Tuning a nanobody against the chromophore lyase CpcS/CpeS 1

The surface this nanobody covers is made mostly of beta strands, with a little loop at the margins, and it mixes aromatic, charged and small side chains. It belongs to the chromophore lyase CpcS/CpeS 1 of Paulinella chromatophora.

Target sequence: MYGYPVTTVFPPVSIEDFLSLSIGHWISLRSQFKCSSIDDNWHSSERGDIKLALGPSDNSNTRNLAISMGSQYAMKLEFFLDGRLQSENCIIGTWQIWPDGSLELSYHDANGNEQCERIWFMKTNLRLRSTVAFNQDGTLRQASFCSEIRRVTKHKL

Starting nanobody: EVQLVESGGGLVQPGGSLTLSCAASGFTFSTYMMAWYRQAPGKKRELVAFINSDGSTAYMDSVKGRFTISRDNAKNSVYLQMNSLRAEDTAVYYCAAKGPFELRSSWGQGTLVTVSS

This is the structural model for those sequences.
Amino acid sequence: MYGYPVTTVFPPVSIEDFLSLSIGHWISLRSQFKCSSIDDNWHSSERGDIKLALGPSDNSNTRNLAISMGSQYAMKLEFFLDGRLQSENCIIGTWQIWPDGSLELSYHDANGNEQCERIWFMKTNLRLRSTVAFNQDGTLRQASFCSEIRRVTKHKL
Amino acid sequence: EVQLVESGGGLVQPGGSLTLSCAASGFTFSTYMMAWYRQAPGKKRELVAFINSDGSTAYMDSVKGRFTISRDNAKNSVYLQMNSLRAEDTAVYYCAAKGPFELRSSWGQGTLVTVSS
């Protein structure tokens, strides 16, 4: 199964369309800034492989996104149609699609730190993502910007 | 610049009612999503309810039918009507705001709700 042509309006305006367009295999190019005051390694860059797939859902009110990063890592996010965001059977925050077509995730991670992500489709095969994370005292912990480029294999006709 | 000031917390008996208010300033209120979170002692902060700029709402399952979130864009305010309160609703309640050009939620200082006989 190769490529995910999308028949819906671009950029997607619903969570269902956004997640459907997200399905596939992506190369991520991330620039990350850590706000450690102790050393000079405040910036790093990394390349990753991300696979996004629709996960099974027992509930018509959710859409499940399975996220694989490399061979070992898997994560599931459950998007309730009313804007609630769940992971590991716990509501962790909210999602919203803004008028510019961007998807926003606002949630607390396992350590209780606030994470805010914004994802834009620039083109069907190109996404931009910003992520900021805050310590519990409200200070900036980490920020990153990522470009995500879809791996696409054309079928021979 | 963004300010969120919660009020209306207090001590209430089980089965009672309470209305929380959050007055907002420093941003274009009508374009923001507004939310209530709560944090009980020893627990993670959890989403209670939110209301989008278009007025659509969502609630955590344990409060559905008991709590109602609303907004008044003319007064730059969001409210949480809490009915049929239970001991497990005891927490500090936080107002949160998230706008279309913000990479972070803004948070109020919180208001304490204690449900005890």

Every structure here is modelled, and every effect on binding is a computational judgment of that model, with nothing measured. Numbering runs sequentially along each chain and follows no antibody scheme. Each mutant is built on the template, meaning the best design so far.

M33→H/T57→R replaces a CDR1 methionine that grazes the target's T94 and Q96, and a CDR2 threonine that grazes its D82. Is this mutant predicted to bind less or more avidly than the template?

Result: Less avidly. The model cannot place the binder reliably, so no contacts show which substitution is responsible.

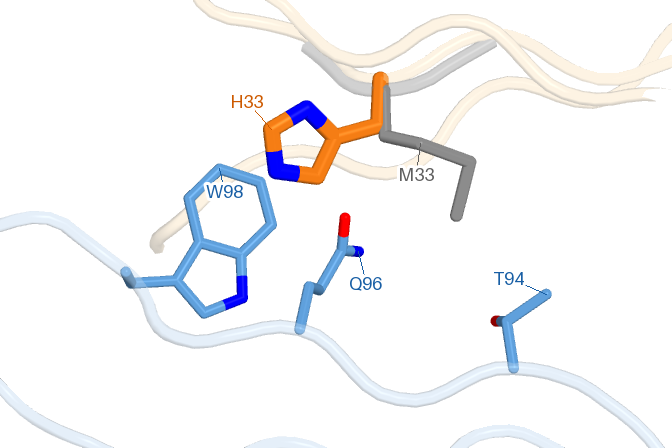
M33→H near target T94, Q96 and W98, with the old side chain gray, the new one orange and target residues blue. These views use one predicted model apiece and draw its polar contacts as dashes; the description keeps to bonds found in a majority of the models.

F101→G removes a CDR3 ring that has no lasting contact with the target. Which word fits the predicted binding, stronger or weaker?

Result: Stronger, and this becomes the template. G101 only brushes target W98, but the binder's A58 now rests on target R84, and its L103 on target F134. Glycine's flexibility may help the loop settle.

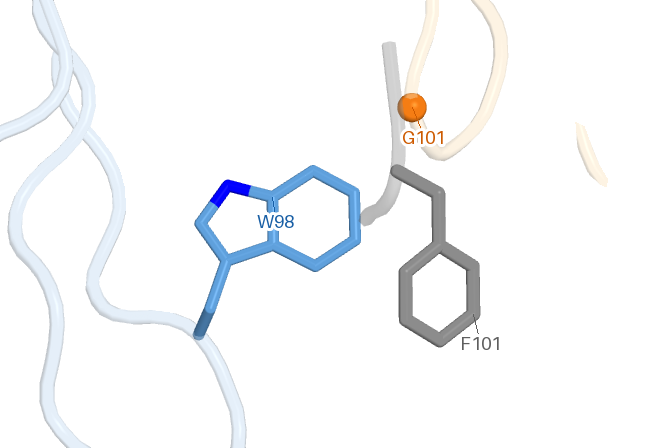
F101→G beside target W98.

F50→H/R104→V changes a CDR2 ring lying on target G83 and T94, and a CDR3 arginine that touches target F134 and G138 and hydrogen-bonds to the latter's backbone. What would you expect?

Result: Expect far weaker binding. No dependable pose emerges, and the two substitutions cannot be judged separately.

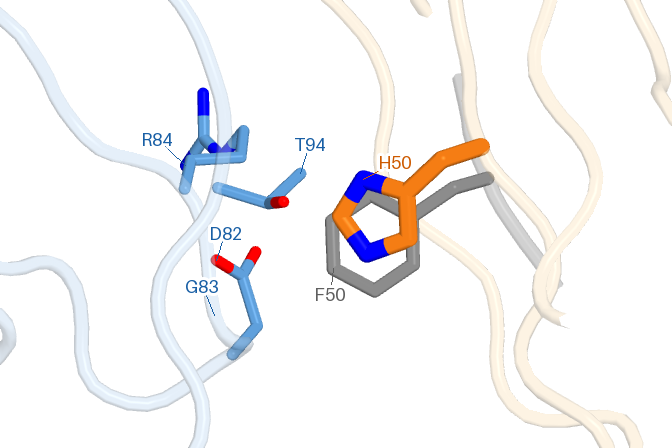
F50→H among target D82, G83, R84 and T94.

P100→W enlarges a CDR3 residue that sits against target W98. Is the interaction likely to be reinforced?

Result: No, likely left as is, and proline stays. Tryptophan reaches target P99 as well as W98, but binder L103 leaves target F134, so gains and losses may cancel.

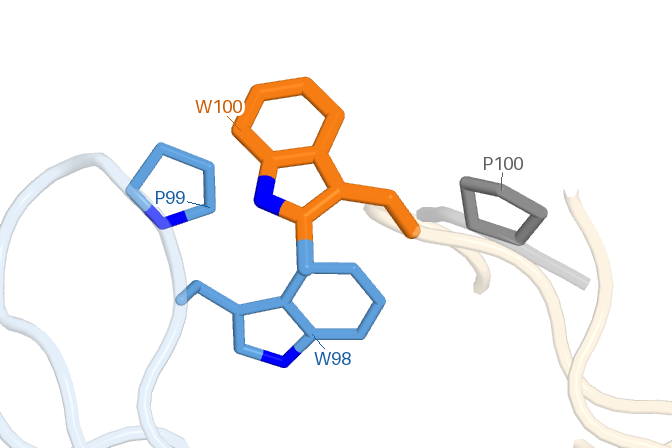
P100→W beside target W98 and P99.

R104→N shortens the binder side chain that reaches target F134 and G138. Should the mutant bind less or more avidly?

Result: Less avidly, by prediction. Asparagine keeps the F134 contact but loses both the packing and the backbone hydrogen bond at G138, probably for lack of reach.

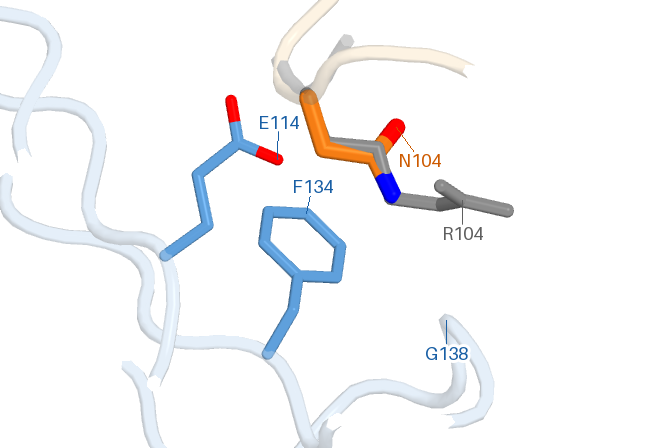
R104→N with target E114, F134 and G138.

F50→E puts an acid where the binder's ring covers target G83 and T94. Stronger or weaker?

Result: Far weaker in the prediction, with no reliable pose. A carboxylate is probably costly to bury here, particularly near the target's acidic D82.

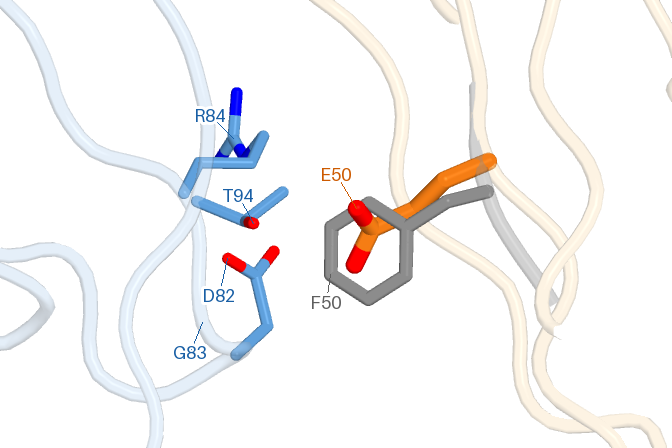
F50→E among target D82, G83, R84 and T94.

G101→W/L103→V alters the CDR3 glycine that brushes target W98 and the leucine resting on target F134. What should we expect?

Result: Expect weaker binding. W101 finds no steady partner, and V103 only skims target C116 and F134. Lost flexibility, thinner packing or both could be the cause.

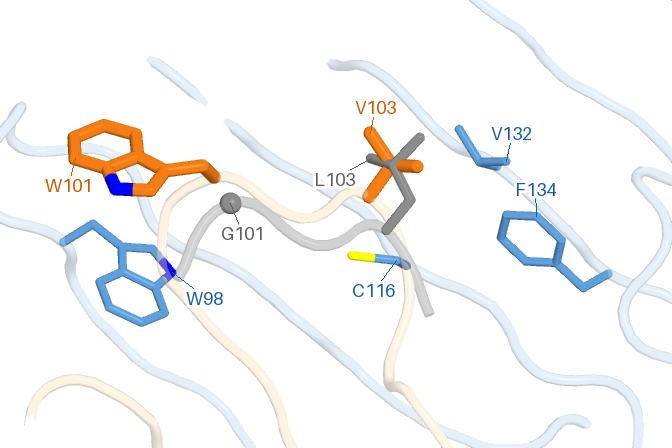
G101→W/L103→V with target W98, C116, V132 and F134.

F50→Y adds a hydroxyl to the binder's ring over target G83 and T94. Is that likely to reinforce the interaction?

Result: No, it is predicted to undermine it. Tyrosine keeps the packing and hydrogen-bonds to the backbone of target D82 and G83. However, binder K98 loses its salt bridge to target E104, and binder W107 its hydrogen bond to target E114. Accommodating the hydroxyl may disturb the wider fit.

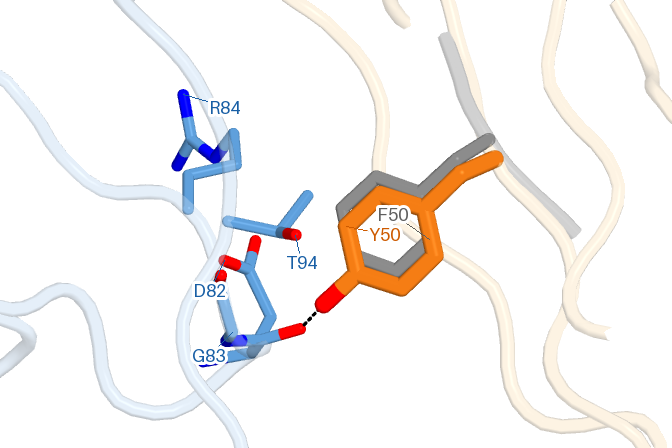
F50→Y among target D82, G83, R84 and T94.

P100→I trades the binder's proline on target W98 for a branched side chain. Less avid binding, or more?

Result: Less avid, the model predicts. Isoleucine touches target W98 and P99, while binder Y59 loses its backbone hydrogen bond to target R84. Since tryptophan is tolerated here with the same neighbors, the local contacts do not explain the drop.

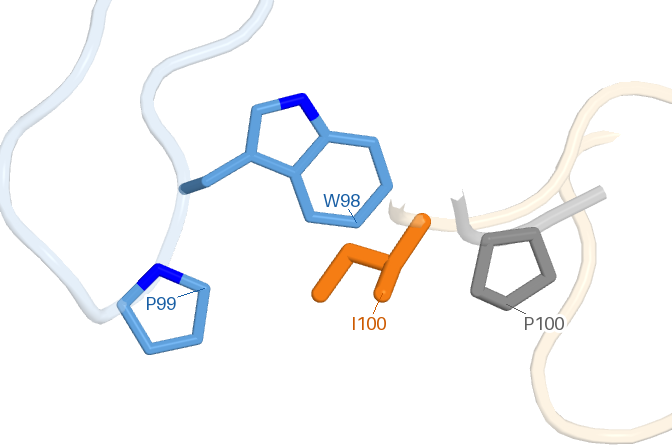
P100→I beside target W98 and P99.

M33→R/N52→R replaces the methionine grazing target T94 and a CDR2 asparagine with no stable target contact. Would you pick stronger or weaker?

Result: Stronger, as computed, and both substitutions enter the template. R33 hydrogen-bonds to target Q96 and forms a salt bridge with target E104. R52 lies against that same Q96 and hydrogen-bonds to the backbone of target W95. Long, positive side chains seem to reach polar partners that were going unused, though neither can take sole credit.

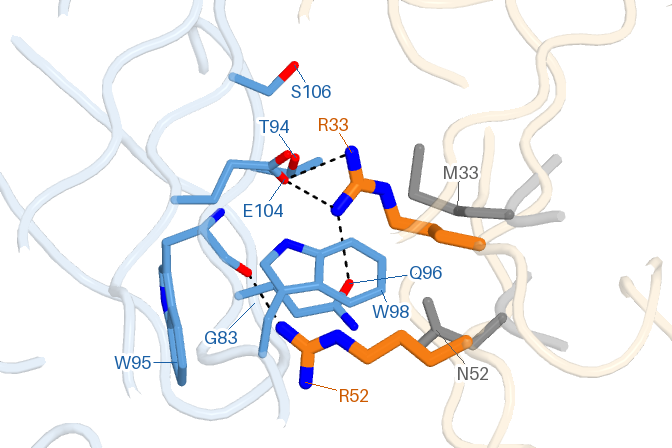
M33→R/N52→R with target T94, W95, Q96, W98 and E104.

F50→S leaves a small polar group in place of the binder's ring on target G83 and T94. What would you expect to happen?

Result: Expect much weaker binding. Serine makes no lasting contact, the binder shifts, and its R33 abandons target Q96 and E104 for T94. The ring may help hold the whole interface in register.

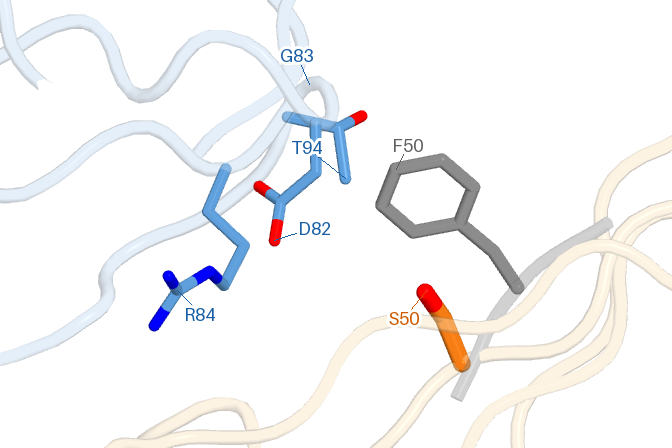
F50→S among target D82, G83, R84 and T94.

R52→K/L103→F changes the binder's arginine on target W95 and Q96, and its leucine on target V132 and F134. Is the interaction likely to be reinforced?

Result: No, probably undermined, though this prediction is uncertain. F103 spreads over target C116, R118, S130, V132 and F134. K52 loses the backbone hydrogen bond and only skims target D82, W95 and Q96, which may outweigh the added packing.

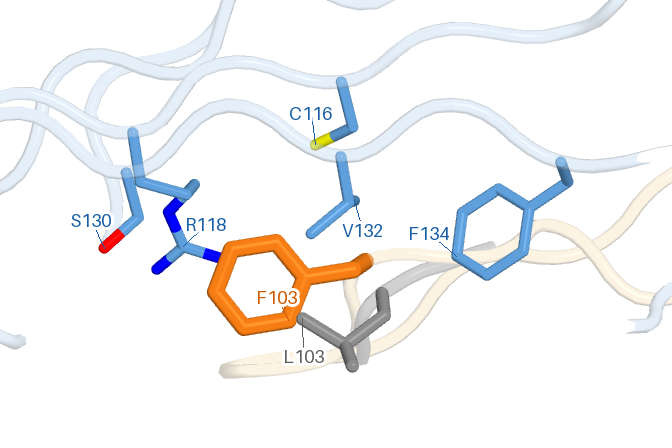
L103→F with target C116, R118, S130, V132 and F134.

L103→F alone replaces that leucine on target V132 and F134, leaving binder R52 in place. Does the mutant bind less or more avidly in the model?

Result: More avidly, by prediction, and it becomes the template. The ring keeps both contacts and adds target C116, R118 and S130, apparently filling the patch better. This also points to R52→K as the likely liability in the previous mutant.

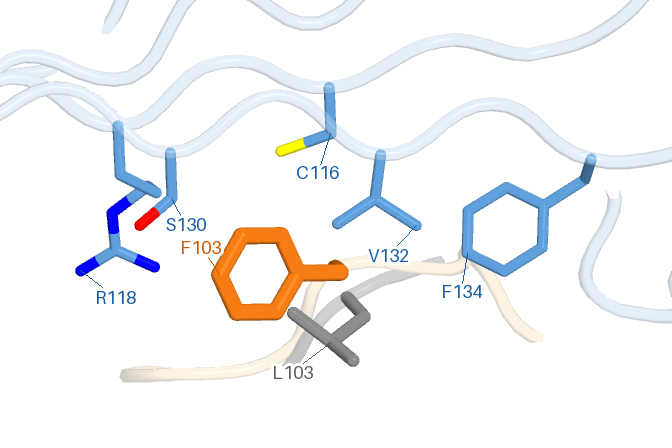
L103→F against target C116, R118, S130, V132 and F134.

S105→T adds a methyl to a CDR3 serine whose backbone and side chain both hydrogen-bond to target E114. Stronger or weaker?

Result: Neither; predicted binding is about equal, and serine stays. Threonine makes the same bonds, which is presumably why little changes.

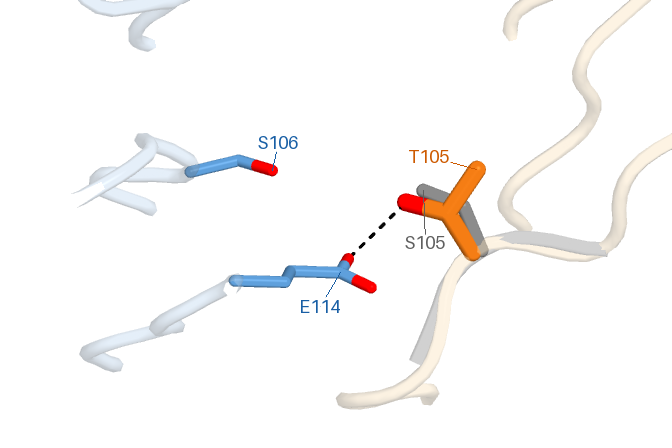
S105→T near target S106 and E114.

R33→M/F103→L restores two starting residues, replacing the arginine on target Q96, W98 and E104 and the ring on the patch around target V132. What is your expectation?

Result: Expect weaker binding. M33 just grazes target T94, L103 sits loosely, and binder R52 comes off target Q96. Leucine is already the less favored choice at 103, so the cost of losing R33 is not isolated.

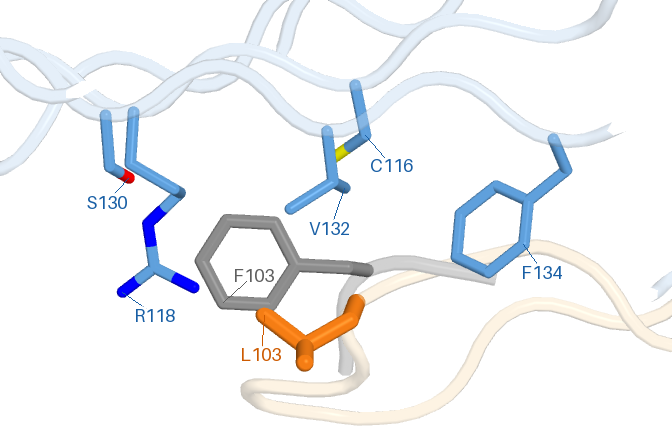
F103→L with target C116, R118, S130, V132 and F134.

A58→G/F103→L removes a CDR2 methyl that touches target D82 and R84, along with the ring over the target's V132 patch. Is this likely to reinforce the interaction?

Result: No, the model has it undermined. G58 barely reaches target D82, and L103 covers only target V132 and F134. The leucine could account for the decline, leaving glycine's share unclear.

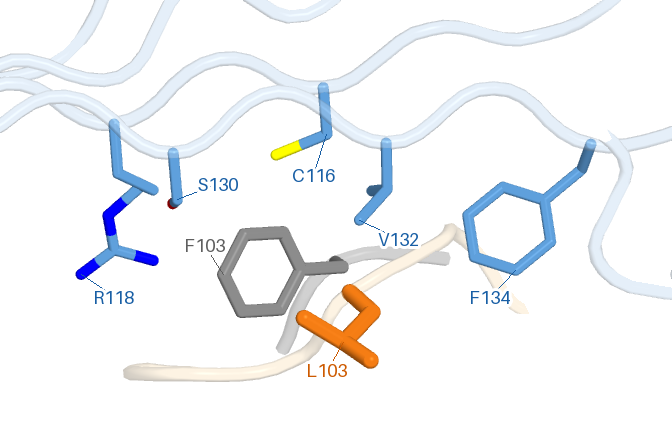
F103→L beside target C116, R118, S130, V132 and F134.

F50→T sets a branched polar side chain where the binder's ring meets target G83 and T94. What would you expect?

Result: Expect far weaker binding. Threonine only brushes target T94, while binder A58 and F103 lose contact with target R84 and R118, respectively. It seems too small and polar to stand in for the ring.

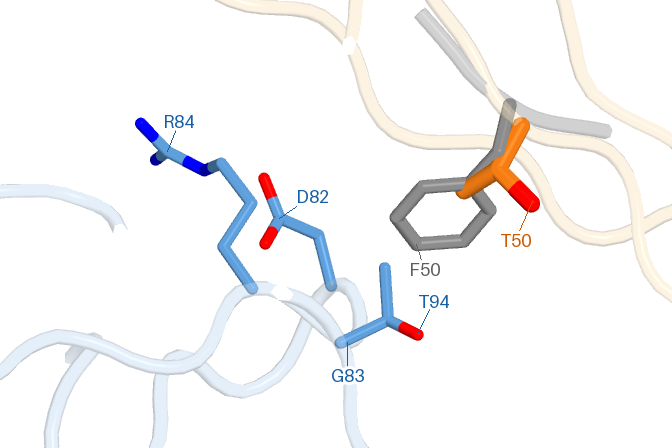
F50→T among target D82, G83, R84 and T94.

The best design overall carries M33→R/N52→R/F101→G/L103→F. Its modelled interface is confident, and it is predicted to bind far better than the starting nanobody.

Final sequence: EVQLVESGGGLVQPGGSLTLSCAASGFTFSTYRMAWYRQAPGKKRELVAFIRSDGSTAYMDSVKGRFTISRDNAKNSVYLQMNSLRAEDTAVYYCAAKGPGEFRSSWGQGTLVTVSS

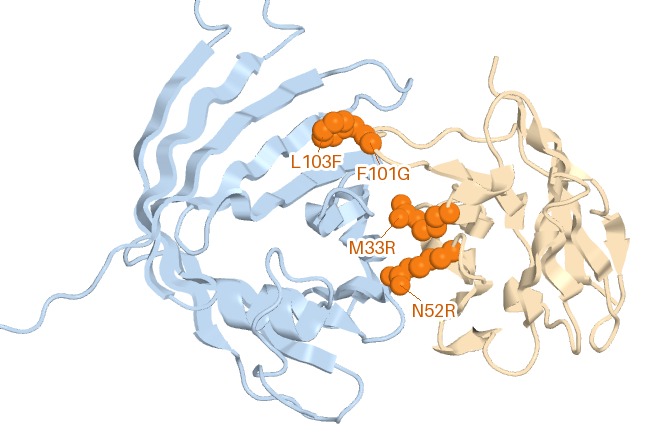
The final complex, with the target pale blue, the binder pale orange and side chains that differ from the start as orange spheres.

Against this target, the predictions favor two plain aromatic rings on the binder: F50 over target G83 and T94, and F103 on the patch around target V132 and F134. They also favor arginines at binder positions 33 and 52, introduced as a pair, to reach target E104, Q96 and the W95 backbone. In CDR3 they prefer glycine at 101 and a long arginine at 104, while serine or threonine at 105 serves equally for bonding to target E114.

The main thing to avoid is replacing binder F50: small polar or acidic residues are predicted to cost a great deal, and even tyrosine falls short. Asparagine at 104, isoleucine at 100 and probably lysine at 52 are also disfavored, and the extra bulk of tryptophan at 100 brings no predicted gain.